Client: How does a binder grip a surface where hydrophobic side chains lie among many acidic ones? That is the problem at this site on a bacterial nucleotidyltransferase domain protein.

Target: MIFINTYMRLKSNKEISRLIKQHITLFENFNYVYLFGSLLDVNKVPNDIDILLIYSERSDNIIHDLNFICSILEKECGLPVDFTVLSIEEERETNFLTRISSSYLKLK

Starting minibinder: PKSYEEKKEKAKEVVREALKKQPKEFLELALDLIDYYFRKAKEEGKELTAKEAVKFALIMAARHFITQEEVEEILAKYLN

This is the structural model for those sequences.
Amino acid sequence: MIFINTYMRLKSNKEISRLIKQHITLFENFNYVYLFGSLLDVNKVPNDIDILLIYSERSDNIIHDLNFICSILEKECGLPVDFTVLSIEEERETNFLTRISSSYLKLK
Amino acid sequence: PKSYEEKKEKAKEVVREALKKQPKEFLELALDLIDYYFRKAKEEGKELTAKEAVKFALIMAARHFITQEEVEEILAKYLN
Repeated sequence: MIFINTYMRLKSNKEISRLIKQHITLFENFNYVYLFGSLLDVNKVPNDIDILLIYSERSDNIIHDLNFICSILEKECGLPVDFTVLSIEEERETNFLTRISSSYLKLK
Repeated sequence: PKSYEEKKEKAKEVVREALKKQPKEFLELALDLIDYYFRKAKEEGKELTAKEAVKFALIMAARHFITQEEVEEILAKYLN
């Protein structure tokens, strides 16, 4: 029996990144969007898609919006999508981008 | 009522336990967010409970490892 995730990983990591960028308008309420984690390592088969989202003004419906975006992207890409969500101030205070700096791709 | 420092240290203790088996960058992020939340609350003279700080840090910063149901279970278990 072939698991759906194994079958869906016939897509290359670059193809997955392109699919996510094609849906960039889903992230209209976020100022910056980054891919990070194992998806960007040519030597790894990713188990999930890690996305960092940075906002300046928090949407009242942010959790609902994220669940909606997640459902669309998981269907399109065939992998679980994991969001890390920070305000601009929270990113500045934690320096999270610096901690992942060897392994990210800015999408917007 | 507990001080900002007492609440902060309790919140960090809960987050260390909740995320102890997760990649360390997410634990470090959550701990730094808790430090930031309590520093900002103190500077602004605003109330912040340990429960609120843990909830904010886990839901927004470590979402892919913990569902909202799991966050509520953690809150009930350690911060009742």

Consultant: It has to cover nonpolar surface without stranding charges away from water. All the structures and binding effects we discuss are computed, not measured.

Client: Would Phe65Lys, in the binder's loop, disrupt binding?

Consultant: No, it is predicted to enhance binding. Phe65 has no steady partner, whereas lysine forms salt bridges with the target's Asp48, Asp50 and Asp82, probably offsetting their clustered charge. Binder Ala61 also gains a backbone hydrogen bond to target Thr84. This mutant becomes the incumbent, the design we build on.

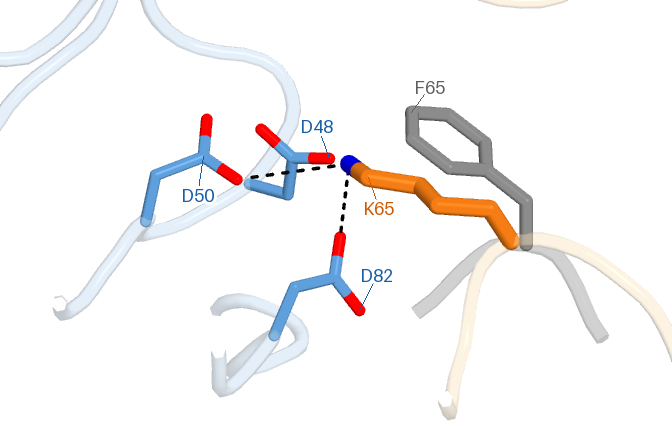
Phe65Lys beside target Asp48, Asp50 and Asp82, with the old side chain gray, the new orange and target residues blue. Dashes in these pictures mark polar contacts in a single prediction; the text counts only contacts that most of the models share.

Client: Does Arg39Lys, in helix 2, gain or lose affinity against the incumbent?

Consultant: Neither; predicted affinity is conserved. Both residues form a salt bridge with target Glu93, so either positive group seems adequate. Arg39 stays.

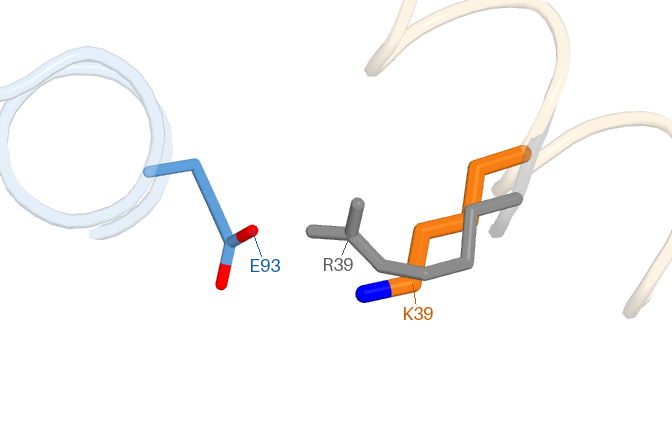
Arg39Lys beside target Glu93.

Client: Would the binder bind better or worse after Tyr36Asn, in helix 2?

Consultant: Far worse, by prediction. Tyr36 lies against target Glu89, Glu90 and Glu93 and hydrogen-bonds to Glu89. Asparagine is probably too short to cover that stretch, though the mutant cannot be placed reliably.

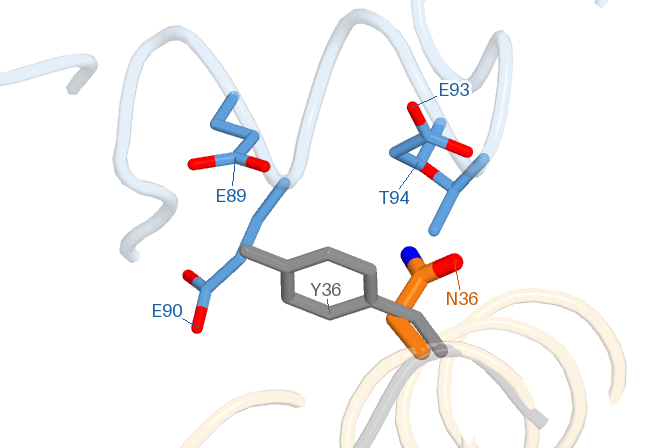
Tyr36Asn laid onto the incumbent's pose, near target Glu89, Glu90 and Glu93.

Client: Tell me whether Arg63Phe, in the loop, leaves binding better or worse.

Consultant: Far better, as modelled. Arginine's hydrogen bond to target Asn67 gives way to a ring nestled against target Ile63, Leu66 and Phe83, plus a backbone-to-backbone hydrogen bond with Phe83. Binder His64 also meets target Cys70. Burying this hydrophobic patch likely drives the gain, and Phe63 is carried forward.

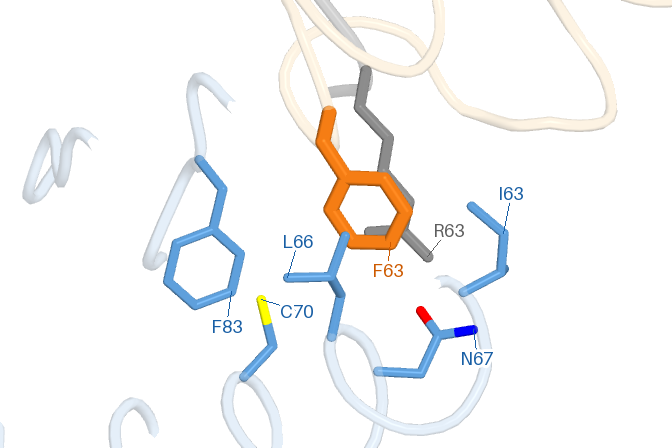
Arg63Phe among target Ile63, Leu66, Asn67 and Phe83.

Client: Suppose Ile59Phe were present in helix 3. Would this be a poorer binder?

Consultant: Yes, a poorer one is predicted. Ile59 only grazes target Ile63. Phenylalanine rests against that residue, but binder Phe63 loses its own contact there, suggesting that the rings compete.

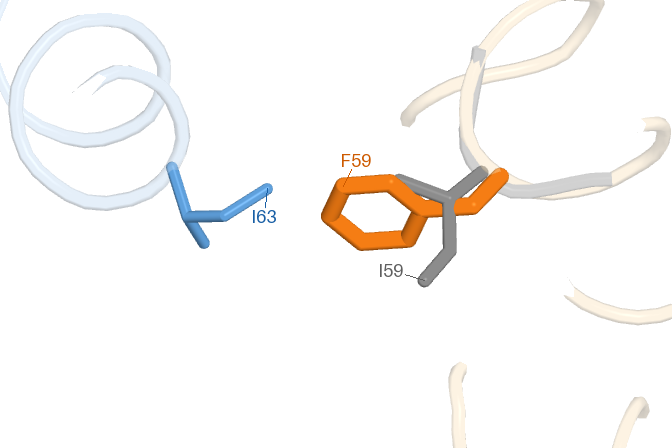
Ile59Phe beside target Ile63.

Client: Would Phe63Tyr disrupt binding?

Consultant: Yes, computed binding weakens. Tyrosine keeps the ring's contacts and adds a hydrogen bond to target Asn67, so the contacts don't explain the loss. Perhaps stripping water from the hydroxyl costs more than the bond repays.

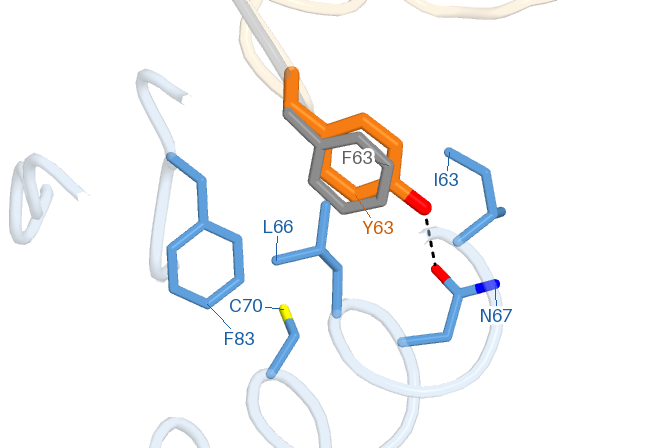
Phe63Tyr among target Ile63, Leu66, Asn67 and Phe83.

Client: Explain whether Tyr36Lys gains or loses affinity.

Consultant: It loses a great deal of predicted affinity. The binder sits differently, with lysine pairing with target Asp82 instead of the glutamates that tyrosine covers. Opposite charge alone appears no substitute for the ring.

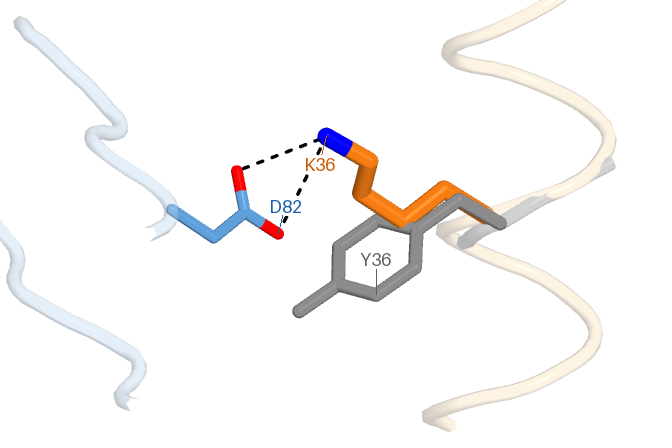
Tyr36Lys near target Asp82, with the old binder laid onto the new pose.

Client: Would binding be better or worse after Met60Val, in helix 3?

Consultant: Worse, the predictions say. Methionine touches target Ile62 and Val85; valine keeps the backbone hydrogen bond with Val85 but leans on target Leu86. Binder Leu33 loses Leu86 and binder His64 loses target Asp82, although binder Glu28 and Tyr37 gain contacts. Valine's branching near the backbone may unsettle the fit.

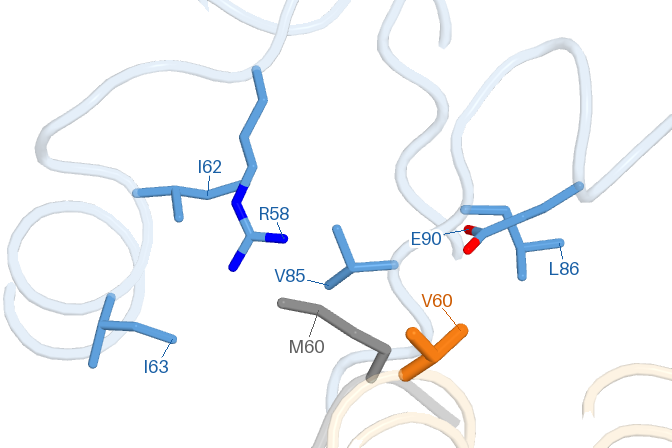
Met60Val near target Ile62, Val85 and Leu86.

Client: Does Tyr37His, in helix 2, leave binding better or worse than the incumbent's?

Consultant: Neither; modelled binding looks about equal. Tyrosine just brushes target Glu90, while histidine hydrogen-bonds to it, perhaps merely replacing a bond to water. Tyr37 stays.

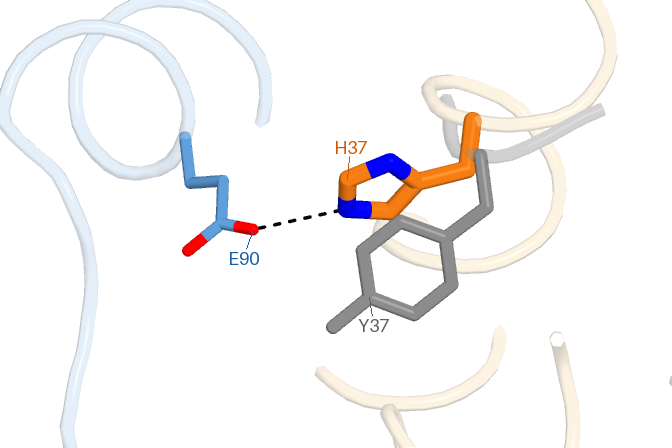
Tyr37His beside target Glu90.

Client: Suppose the loop carried Lys65Tyr. Would the binder be poorer?

Consultant: Yes, far poorer by prediction. Tyrosine hydrogen-bonds to target Asp50 and touches Asp82, but the salt bridges to the aspartate cluster vanish. A new hydrogen bond from binder Tyr37 to target Glu90 doesn't compensate. Charge appears to be what counts here.

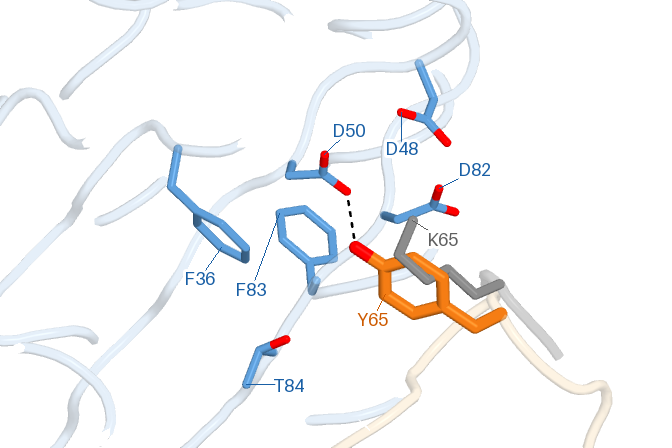
Lys65Tyr among target Asp48, Asp50 and Asp82.

Client: Would Glu28Tyr, in helix 2, disrupt binding?

Consultant: No, predicted binding looks undisturbed. A salt bridge with target Arg99 becomes ring packing against the same arginine, apparently an even trade. Glu28 stays.

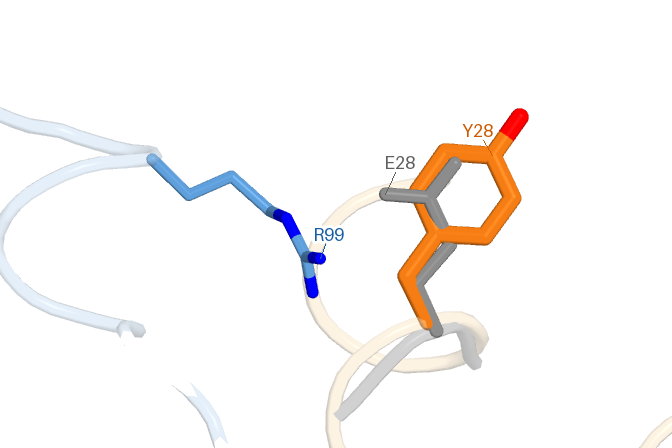
Glu28Tyr beside target Arg99.

Client: Does Leu29Lys, on the same helix, gain or lose affinity?

Consultant: It is expected to lose heavily. Leu29 sits among target Leu86, Thr94 and Phe96, and the mutant has no dependable bound arrangement. Burying a charge in that largely nonpolar spot is the likely trouble.

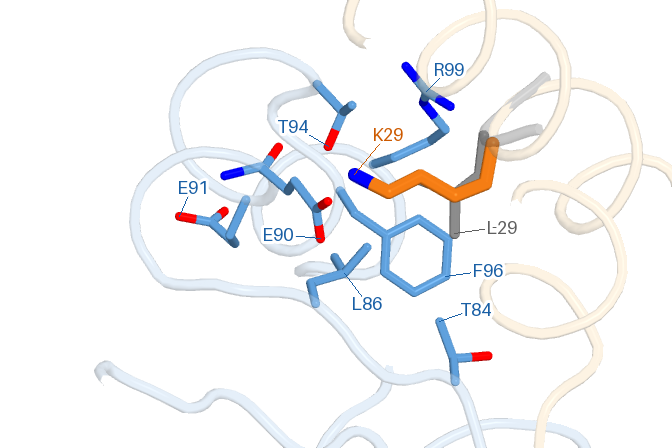
Leu29Lys laid onto the incumbent's pose, near target Leu86, Thr94 and Phe96.

Client: Would binding be better or worse after Leu33Phe, a turn further along?

Consultant: Much worse, as computed. Leucine contacts target Leu86, Glu90 and Thr94; phenylalanine loses Thr94. Packing also lapses between binder Tyr36 and target Glu89, and between binder Phe63 and target Ile63. The larger ring may wedge the surfaces apart.

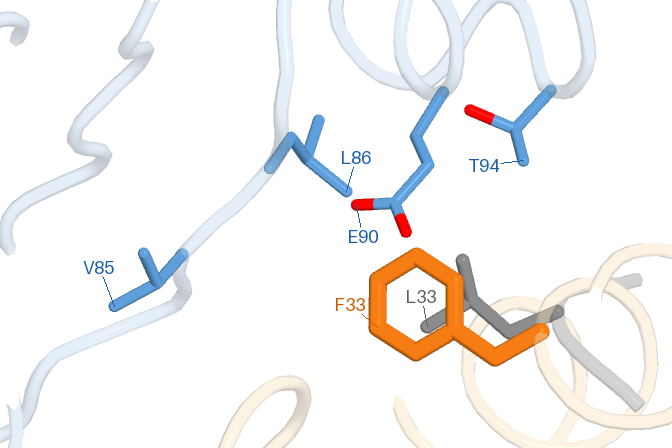
Leu33Phe near target Leu86, Glu90 and Thr94.

Client: Tell me whether His64Trp, in the loop, makes binding better or worse.

Consultant: Far worse, in the prediction. Histidine touches target Cys70 and Asp82 and hydrogen-bonds to Glu74 and the Val81 backbone. Tryptophan instead lies against target Leu66, Asn67, Asp82 and Phe83. Although binder Tyr37 gains a hydrogen bond to target Glu90, bulk seems a poor exchange for histidine's polar fit.

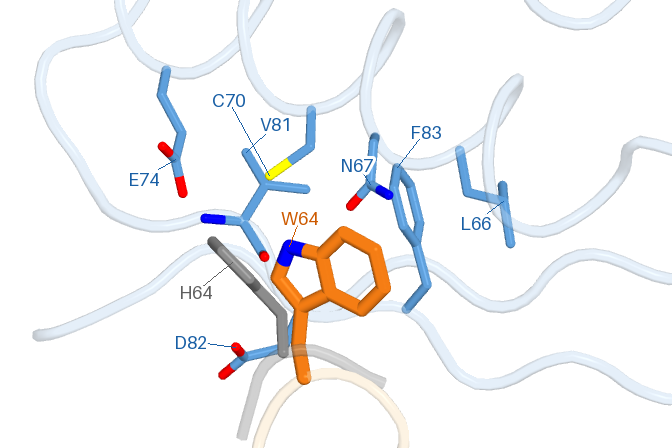
His64Trp among target Leu66, Cys70, Glu74, Val81 and Asp82.

Client: Suppose Tyr36Glu were present. Would that make a poorer binder?

Consultant: Yes, a far poorer one is expected. No trustworthy pose emerges to compare with tyrosine's. Glutamate removes the ring and would face target Glu89, Glu90 and Glu93, plausibly adding repulsion.

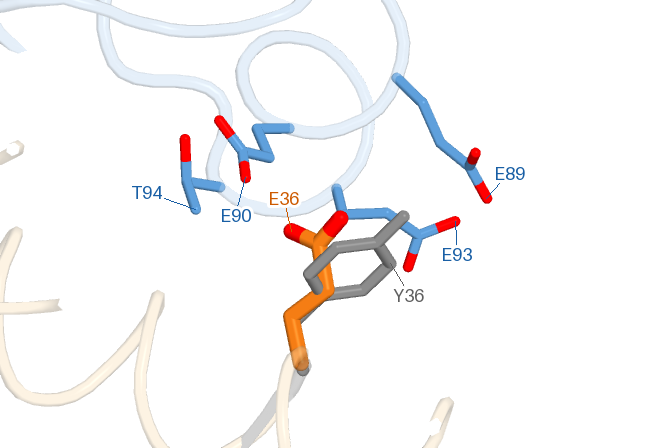
Tyr36Glu laid onto the incumbent's pose, near target Glu89, Glu90 and Glu93.

Client: Would Phe56Glu, in helix 3, disrupt binding?

Consultant: No, it improves predicted binding. Phe56 makes no lasting contact, while glutamate forms a salt bridge with target Arg58, presumably benefiting from a local positive charge on this acidic site. This mutant becomes the incumbent.

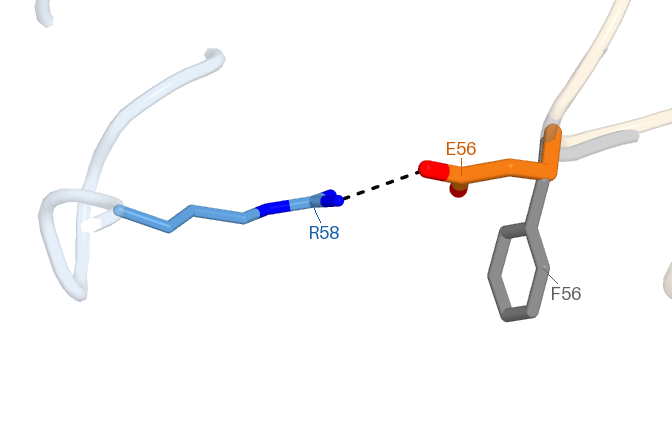
Phe56Glu beside target Arg58.

Client: Explain whether Met60Ser gains or loses affinity against that incumbent.

Consultant: Neither; computed affinity holds. Serine gives up methionine's packing against target Val85, keeps the backbone hydrogen bond and adds its own to Val85's backbone, which may compensate. Met60 stays.

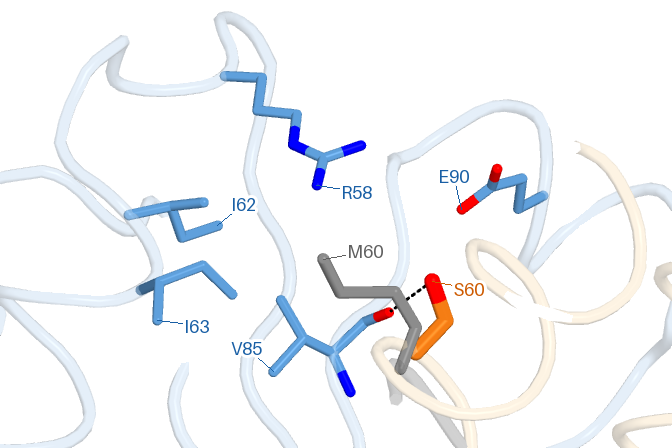
Met60Ser near target Ile62 and Val85.

Client: Which design ranks best overall?

Consultant: Phe65Lys+Arg63Phe+Phe56Glu, predicted to bind far better than the start, with a confidently modelled interface.

Its sequence: PKSYEEKKEKAKEVVREALKKQPKEFLELALDLIDYYFRKAKEEGKELTAKEAVKEALIMAAFHKITQEEVEEILAKYLN

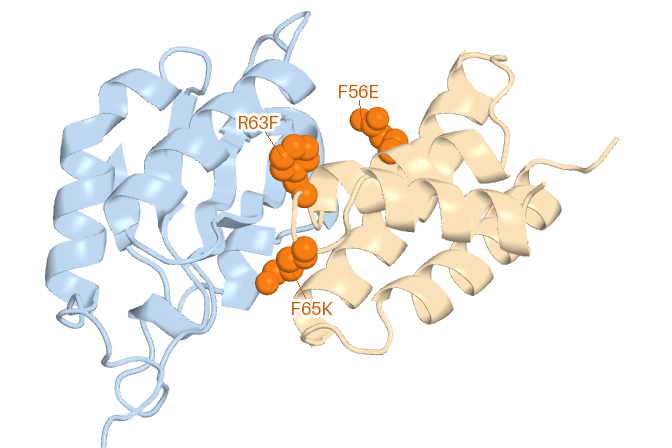
The whole complex, target pale blue and binder pale orange, with the Phe65Lys+Arg63Phe+Phe56Glu side chains as orange spheres.

Client: What does this target want from a binder?

Consultant: In the binder's loop, the predictions favor Phe63 on the hydrophobic patch of target Ile63, Leu66 and Phe83, a compact hydrogen-bonding His64, and a positive Lys65 facing the aspartate cluster. In helix 3, they favor an acid at 56, opposite target Arg58, while binder residues 60 and 61 hydrogen-bond through their backbones to the target's strand. Methionine or serine serves at 60.

Along helix 2, they favor leucines at 29 and 33 around target Leu86, and binder Tyr36 lying across the target's glutamates. Binder positions 28, 37 and 39 each tolerate the substitution considered.

The predictions disfavor a charge at 29, larger aromatics at 33, 59 or 64, valine at 60, an added hydroxyl at 63, neutral rings at 65, and replacing Tyr36 with a nonaromatic polar or charged residue. An added contact is worth judging by what it displaces elsewhere.